The target is a transglycosylase SLT domain-containing protein from Alphaproteobacteria.

Target sequence: MKRAVLSAVAGLASLFLTATAQAKIPGITPTTIRDCILAAAKVYREPPAVLLILLNVEGGTLGAVSENSNATVDIGPMQVNQIWIPAVAAHWHASRQATFLALRDNFCANVEAGAWILRQGLDEANGDLWGGVAFYHSHTPEYQRRYLLAVLKQALRLEQSARQPAAGARESSITADTTSNGSGG

Starting nanobody binder, numbered sequentially along the chain: QVQLQESGGGLVQPGGSLRLSCAASGSISSPNNMGWYRQTPGNQRELVATIIPAGIPIYADSLKGRFTISRENAENTVYLQMNSLKPEDTAIYYCKYVSRRRGGGAYVYWGQGTQVTVSS

Co-folded model of the target and the binder:
């Protein structure tokens, strides 16, 4: 599993611009997706392809507030869990209310927050990409394993769509799969 | 050390417009946040608008649509365009600069404030 994920991420890294041109998120242009991911990846020193994969795994949409079984909500395109609002607000030096609204309604702010959260996971994992991606989702091993399988699936789909641009535009809408559990932590 | 110079405040009639400016100088680092807060007597400073490290503006909800924050490229200068001003916008407006140091942590700097008064 780890080797397959690393291979798919490496393959997608060389196809990043094509994959973002094929990506389709309701209400968001491919140019905006590309620019926001590149800006966030630069700030937090993360592979842009990983952020694209996570965005598609999470499958959220602008304006979305999705209830979890633990009575928390996941917010926006990256499905940032509400438990992160105090930390993101502190990181942004913004109020909690402004932070919630930006996470819900501002695509690039939501992606930037997701990238910052991934950075926290990567640092906790001492720079191990696999561990950091797992920590982005959960510290519970069973939830980590399920998440990493979803990450592999999306990495392979995005790589395949990027290799076949004429056929892939519709398949880049990946919210169809069961991204259950929401989680955030 | 970072120094902030604010300008553009003053007296304006309801419905009028003002443009605030804040220039940061000194030991400027990248990435950084710059933004505007305001304070009325007896209350804590509240967010008006800020530009976060990825260059994205964030607004307080009550001000959406009337105020626009912008930043000049390569620049440590942010602007706040305030349109359709109301008496309740009367406050001291403070520029905030936040810089990040390598290895974590943040330095926070505040301007001295500029008075905005909206009265008939």
């Amino acid at each position: 599993m780890k080797r397959a994920v690393l291979s798919a991420v490496a393959g997608l890294a060389s196809l990043f611009l094509t994959a973002t041109a094929q990506a389709k998120i309701p209400g968001i242009t491919p140019t905006t997706i590309r620019d926001c991911i590149l800006a966030a990846a630069k700030v937090y020193r993360e592979p842009p392809a990983v952020l694209l994969i996570l965005l598609n795994v999470e499958g959220g949409t602008l304006g979305a507030v999705s209830e979890n079984s633990n009575a928390t909500v996941d917010i926006g395109p990256m499905q940032v869990n509400q438990i992160w609002i105090p930390a993101v607000a502190a990181h942004w030096h913004a109020s909690r209310q402004a932070t919630f609204l930006a996470l819900r309604d501002n695509f690039c702010a939501n992606v930037e927050a997701g990238a910052w959260i991934l950075r926290q996971g990567l640092d906790e994992a001492n720079g191990d990409l696999w561990g950091g991606v797992a920590f982005y989702h959960s510290h519970t091993p069973e939830y980590q394993r399920r998440y990493l399988l979803a990450v592999l699936k999306q990495a392979l789909r995005l790589e395949q769509s990027a290799r076949q641009p004429a056929a892939g535009a519709r398949e880049s809408s990946i919210t169809a799969d069961t991204t259950s559990n929401g989680s955030g932590g | 050390q970072v120094q902030l110079q604010e300008s553009g405040g003053g007296l304006v009639q309801p419905g009028g417009s003002l443009r605030l400016s804040c220039a940061a100088s000194g030991s400027i680092s990248s990435p950084n946040n710059m933004g505007w807060y305001r304070q009325t007597p007896g209350n804590q400073r509240e967010l008006v608008a800020t530009i976060i490290p990825a260059g994205i503006p964030i607004y307080a909800d009550s001000l959406k649509g009337r105020f626009t924050i912008s930043r000049e490229n390569a620049e440590n200068t942010v602007y706040l365009q305030m349109n359709s001003l109301k008496p309740e916008d009367t406050a001291i407006y403070y520029c905030k600069y936040v810089s990040r140091r390598r290895g974590g942590g943040a330095y926070v700097y505040w301007g001295q404030g500029t008075q905005v008064t909206v009265s008939s």

All structures and effects on binding here are computed estimates, not measurements.

Trial 1 tests p.Tyr107Ser, which by the model's reckoning binds about as well as the starting design. Neither side chain at this CDR3 position holds a steady contact with the target, so the aromatic ring seems dispensable. Binder Ala54 picks up packing on target Ala39, but the starting design remains the current lead.

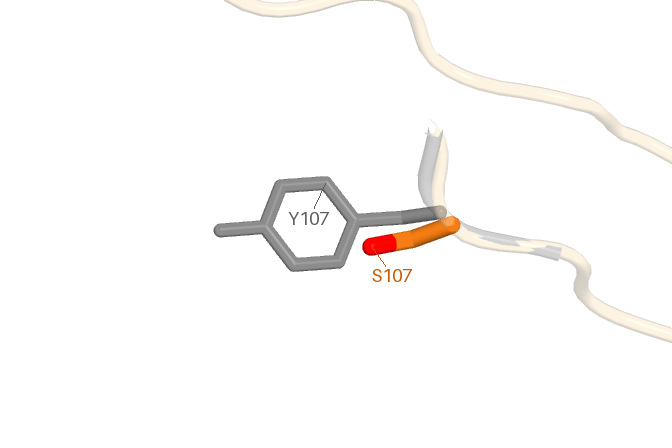
The site of p.Tyr107Ser, with no target residue close enough to draw; close-ups show old side chains in gray, new ones in orange and target residues in blue. In every panel, a dashed line is a polar contact in that particular model; the text counts only contacts that most of the models share.

In trial 2, if p.Ile52His is made, the binder is predicted to bind worse. Binder Ile52, in CDR2, packs against target Trp92 and Glu112, whereas the variant cannot be placed reliably. A flat, polar imidazole may be a poor replacement for a branched hydrocarbon beside the tryptophan. The substitution is dropped.

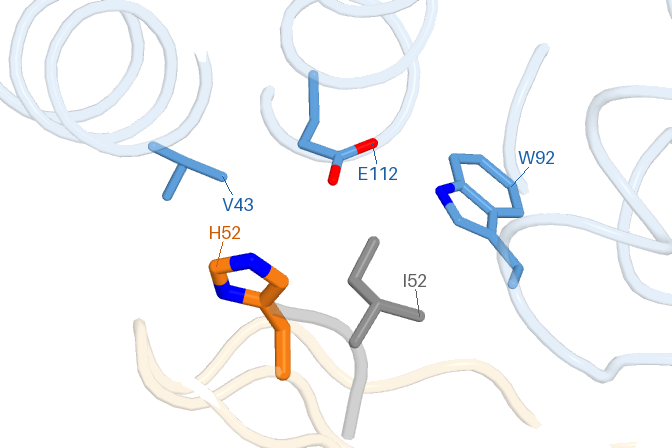
The p.Ile52His variant laid onto the earlier pose, with target Val43, Trp92 and Glu112.

Following p.Pro53Ser in trial 3, modelled binding is reduced. Binder Pro53 only grazes target Val43 and Glu112, yet serine leaves the binding position uncertain. Proline restricts the backbone, so its value may lie in holding CDR2 in shape. Pro53 stays.

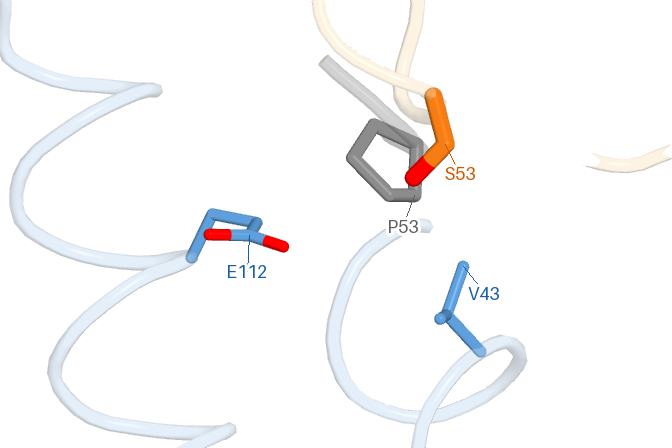
The site of p.Pro53Ser, with target Val43 and Glu112.

For p.Pro31Arg with p.Asn32Asp in trial 4, the model indicates improved binding. In CDR1, Arg31 brushes target Val43 just as proline did, and neither residue at position 32 makes a lasting contact. Binder Ile52 gains packing on target Ala109, which hints at a shift in seating, but the gain cannot be assigned to either substitution. The double variant becomes the current lead.

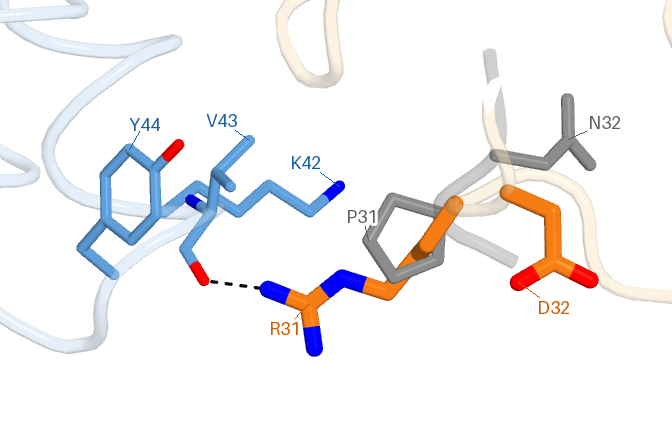
The sites of p.Pro31Arg and p.Asn32Asp, with target Lys42, Val43 and Tyr44.

In trial 5, it would seem that p.Gly55Asp leaves predicted affinity much higher. The contacts do not explain this: neither residue at this CDR2 position steadily touches the target, and binder Ile52 even loses its packing on target Glu112. Aspartate might steady the loop, since it is less flexible than glycine and is common in turns. Asp55 joins the current lead.

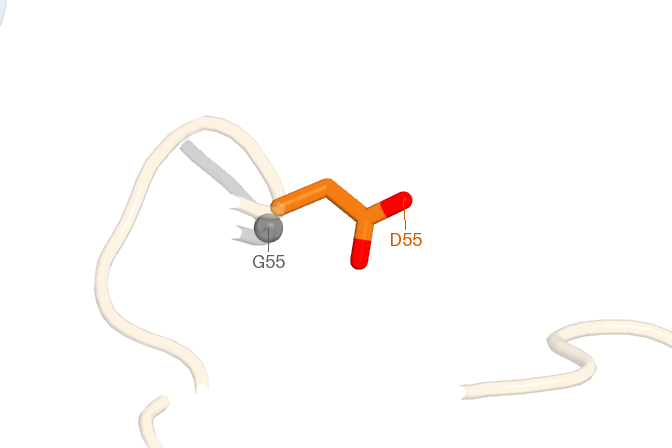
The site of p.Gly55Asp, with no target residue near enough to draw.

Taken on its own, p.Arg31His in trial 6 appears to disfavor binding in the model. Histidine gives up arginine's light touch on target Val43, and binder Lys96, in CDR3, loses its hydrogen bond to target His93. The effect may therefore spread beyond CDR1. Arg31 is retained.

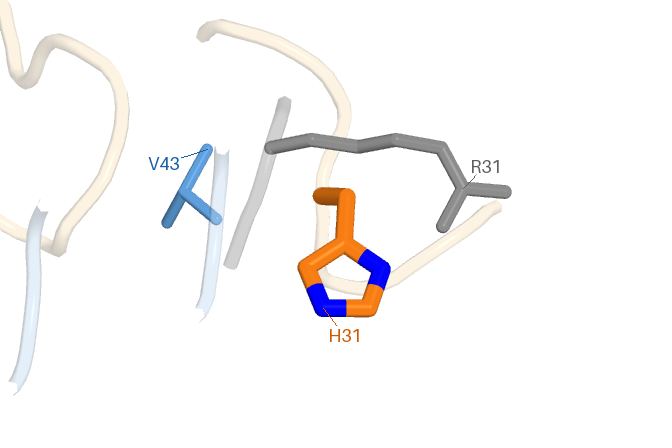
The site of p.Arg31His, with target Val43.

Trial 7 tests p.Ile52Trp, which the model reckons a far weaker binder than the current lead. Isoleucine rests on target Trp92 and Ala109, but with tryptophan no dependable arrangement emerges. Together with the histidine result, this suggests a space that suits a compact aliphatic side chain better than a ring. Ile52 stays.

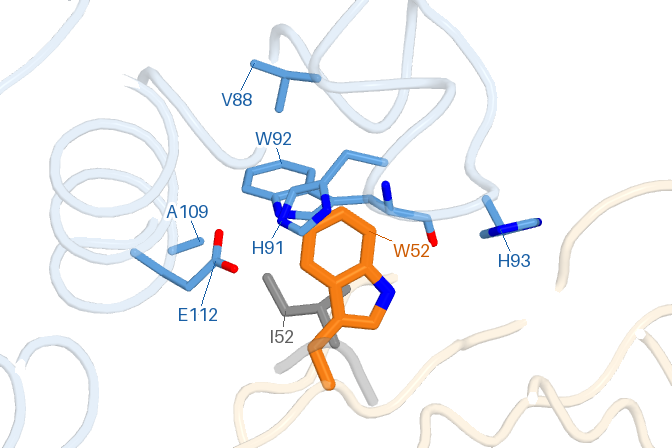
The p.Ile52Trp variant laid onto the earlier pose, with target Val88, His91, Trp92, His93, Ala109 and Glu112.

In trial 8, if p.Pro53Gly and p.Ile58Phe are made together, binding is expected to be much worse. In the current lead, binder Pro53 packs on target His91 and Glu112, and binder Ile58 on target Trp92 and Ala102. The variant has no trustworthy placement. Glycine could loosen CDR2 and phenylalanine could crowd the target's helices, but their effects cannot be separated. Neither is kept.

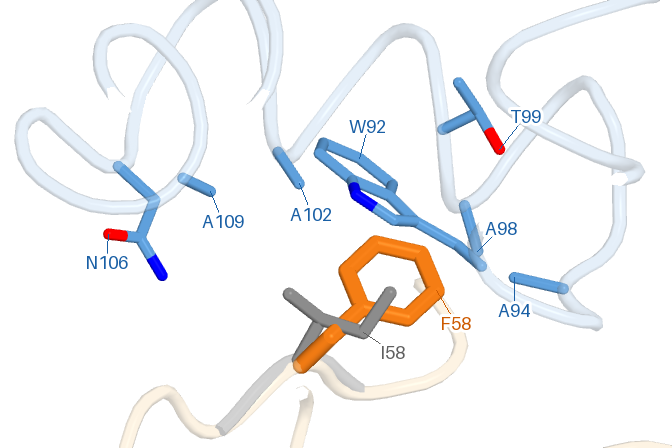
The p.Ile58Phe site, with the variant laid onto the earlier pose, beside target Trp92, Ala94, Ala98, Thr99, Ala102, Asn106 and Ala109.

Following p.Ile56Tyr in trial 9, predicted binding falls sharply. Binder Ile56, in CDR2, lies against Cys108, Ala109 and Glu112 on a target helix, and the tyrosine variant cannot be docked with confidence. The longer phenol side chain probably fits this close packing poorly. The current lead stands.

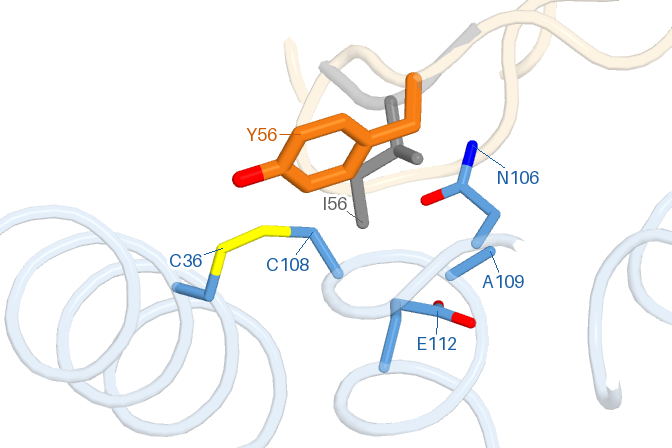
The site of p.Ile56Tyr, with target Cys36, Asn106, Cys108, Ala109 and Glu112.

For p.Pro53Asn with p.Pro57Asn in trial 10, the model indicates severely impaired binding. Besides the packing of binder Pro53, the current lead has a backbone hydrogen bond from binder Pro57 to target Asn106. How the variant sits is unresolved. Asparagine could in principle keep a backbone bond, so lost rigidity or packing in CDR2 is a plausible cause, though neither substitution is isolated. Both prolines stay.

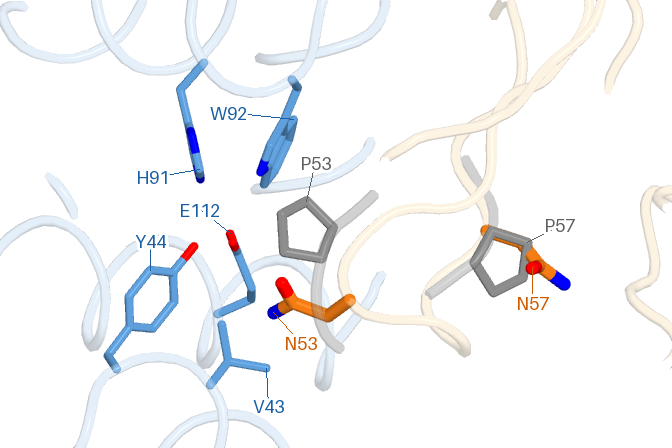
The variant with p.Pro53Asn and p.Pro57Asn laid onto the earlier pose, with target Val43, Tyr44, His91, Trp92 and Glu112.

In trial 11, p.Tyr59His would seem to lower computed affinity. Binder Tyr59, at the end of CDR2, makes only glancing contact with target Ala98, and histidine makes none that persists. So small a change hardly explains the result, and the tyrosine may instead support the binder's own structure. It is retained.

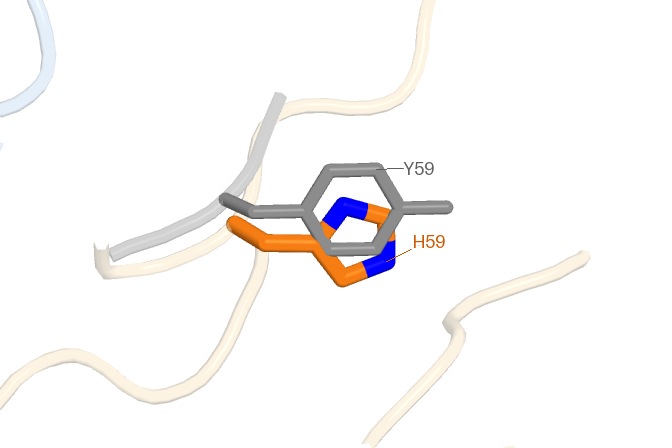
The site of p.Tyr59His, with no target residue close enough to show.

Taken on its own, p.Ser30Asp in trial 12 appears to favor binding strongly in the model. Binder Ser30, in CDR1, merely skims target Val43, while aspartate packs on it and forms a salt bridge with target Lys42. Pairing a carboxylate with this positive charge likely anchors CDR1 to the target helix. This variant becomes the current lead.

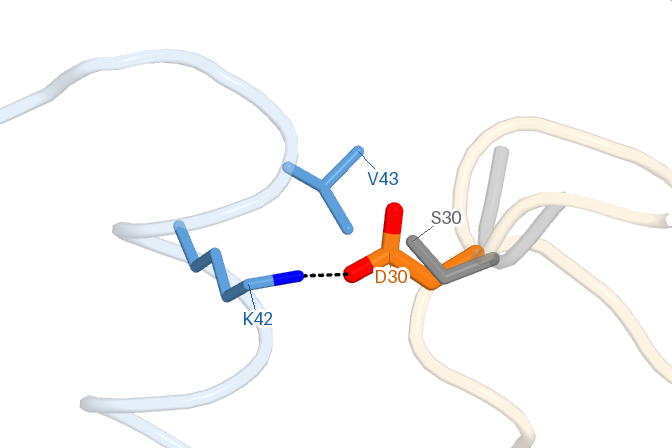
The site of p.Ser30Asp, with target Lys42 and Val43.

Trial 13 combines p.Arg31Tyr and p.Val98Ala, giving by the model's reckoning a far weaker binder. Binder Tyr31 packs on target Val43 more fully than arginine did. In CDR3, Ala98 keeps valine's contact with target His93, which binder Asn33 now touches too. However, binder Asp30 loses both its salt bridge and its packing. Tyrosine may displace its neighbor, though the alanine could also contribute. Both are dropped.

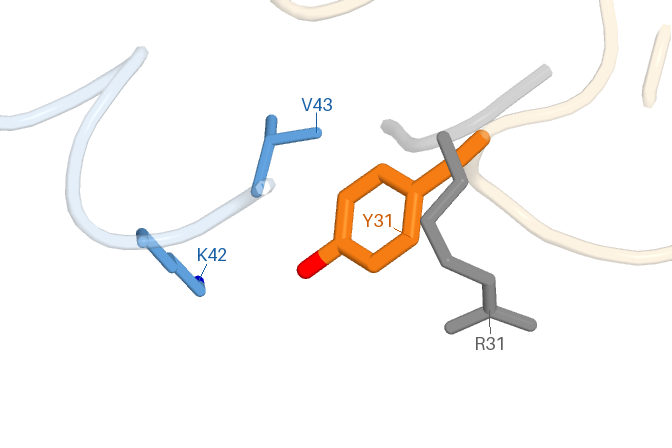
The site of p.Arg31Tyr, with target Lys42 and Val43.

In trial 14, if p.Thr50Ile is made, the binder is expected to bind much worse. Binder Thr50, in CDR2, lightly touches target Trp92, and isoleucine also grazes target Ala94. Binder Ile58 gains packing on target Ala109, but framework Leu47 comes off target Ala94, and binder Asp30 loses its hold on target Lys42 and Val43. The added bulk may tilt the binder. Thr50 stays.

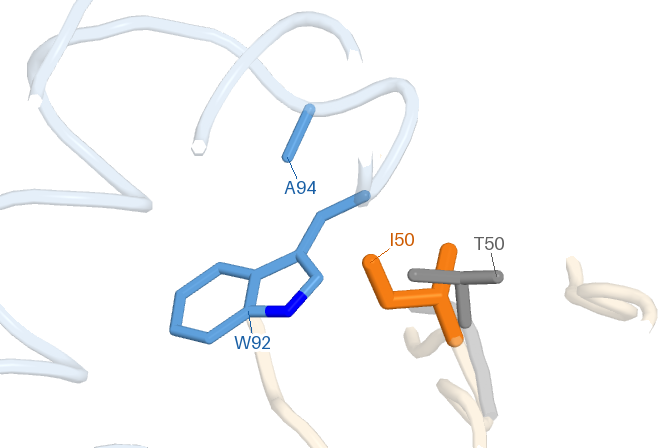
The site of p.Thr50Ile, with target Trp92 and Ala94.

Following p.Ser99Leu and p.Tyr107Asn in trial 15, modelled binding is essentially unaltered. Neither CDR3 position engages the target steadily before or after, which fits the earlier tolerance of serine at 107. The current lead is unchanged.

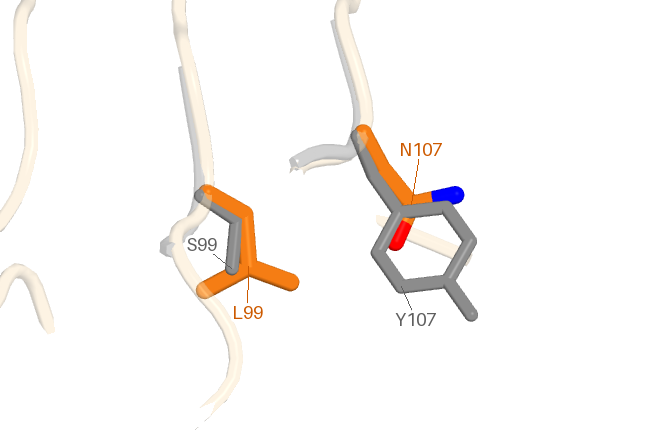
The sites of p.Ser99Leu and p.Tyr107Asn, with no target residue near enough to draw.

For p.Lys96Tyr in trial 16, the model indicates greatly impaired binding. Binder Lys96 packs on target His93 and hydrogen bonds to it, while tyrosine keeps the packing but bonds to that residue's backbone. Binder Asp30 again loses its contacts with target Lys42 and Val43, suggesting that a rigid ring in place of flexible lysine shifts the interface. Lys96 is retained.

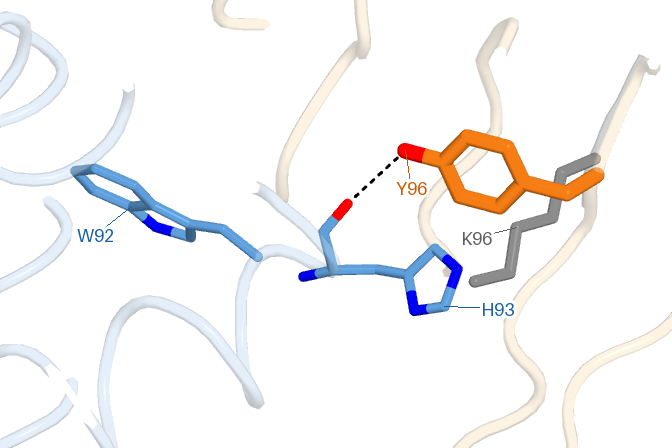
The site of p.Lys96Tyr, with target Trp92 and His93.

In trial 17, p.Pro53Gly with p.Arg102Lys would seem to leave predicted affinity far lower. Binder Pro53 packs on target His91 and Glu112, and binder Arg102, in CDR3, lies against target Arg45 despite their like charges. The variant yields no reliable complex. Lysine keeps the positive charge, and every variant lacking Pro53 has fared worse, so glycine is the likelier cause, although this pair cannot prove it. Neither is adopted.

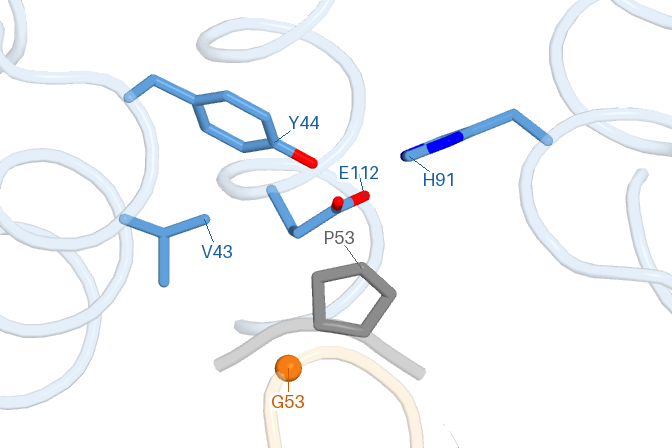
The p.Pro53Gly site, with the variant laid onto the earlier pose, beside target Val43, Tyr44, His91 and Glu112.

The best design is the lead from trial 12, carrying p.Ser30Asp, p.Pro31Arg, p.Asn32Asp and p.Gly55Asp. It is predicted to bind far better than the starting design, and its interface is modelled with confidence.

Final sequence: QVQLQESGGGLVQPGGSLRLSCAASGSISDRDNMGWYRQTPGNQRELVATIIPADIPIYADSLKGRFTISRENAENTVYLQMNSLKPEDTAIYYCKYVSRRRGGGAYVYWGQGTQVTVSS

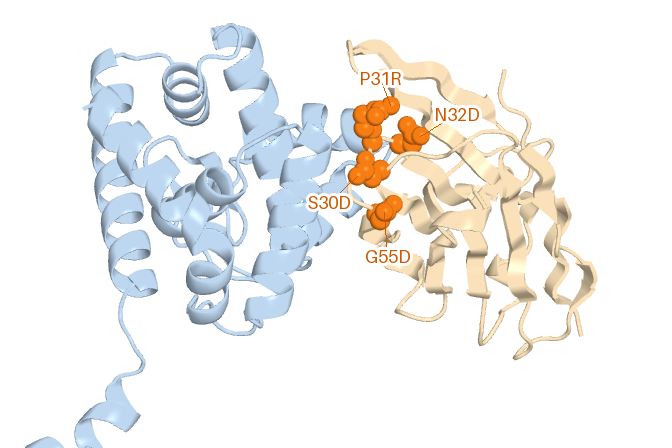
The whole final complex, with the target in pale blue, the binder in pale orange and side chains that differ from the start as orange spheres.

Against this target, the predictions favor a compact, largely nonpolar CDR2. Binder Ile52, Ile56 and Ile58 cover the helical surface formed by target Trp92, Ala102, Cys108, Ala109 and Glu112. Binder Pro53 packs on target His91 and Glu112, and the backbone of binder Pro57 bonds to target Asn106. In CDR1, they favor an acidic side chain at 30 to meet target Lys42, and arginine over histidine at 31. Aspartate at binder position 55 also helps, without a steady contact.

The target's stretch from His91 to Ala94 is held by backbone-directed hydrogen bonds from binder Asn33, Tyr37 and Arg100 and by packing from binder Leu47 and Val98, though none of these is tested alone. Binder Lys96 bonds to target His93 and is preferred over tyrosine. Binder positions 99 and 107 look tolerant.

The predictions argue against aromatic rings at binder positions 52 and 56, replacing Pro53, enlarging Thr50 and swapping Tyr59 for histidine. They also disfavor new local packing that comes at the cost of the salt bridge between binder Asp30 and target Lys42.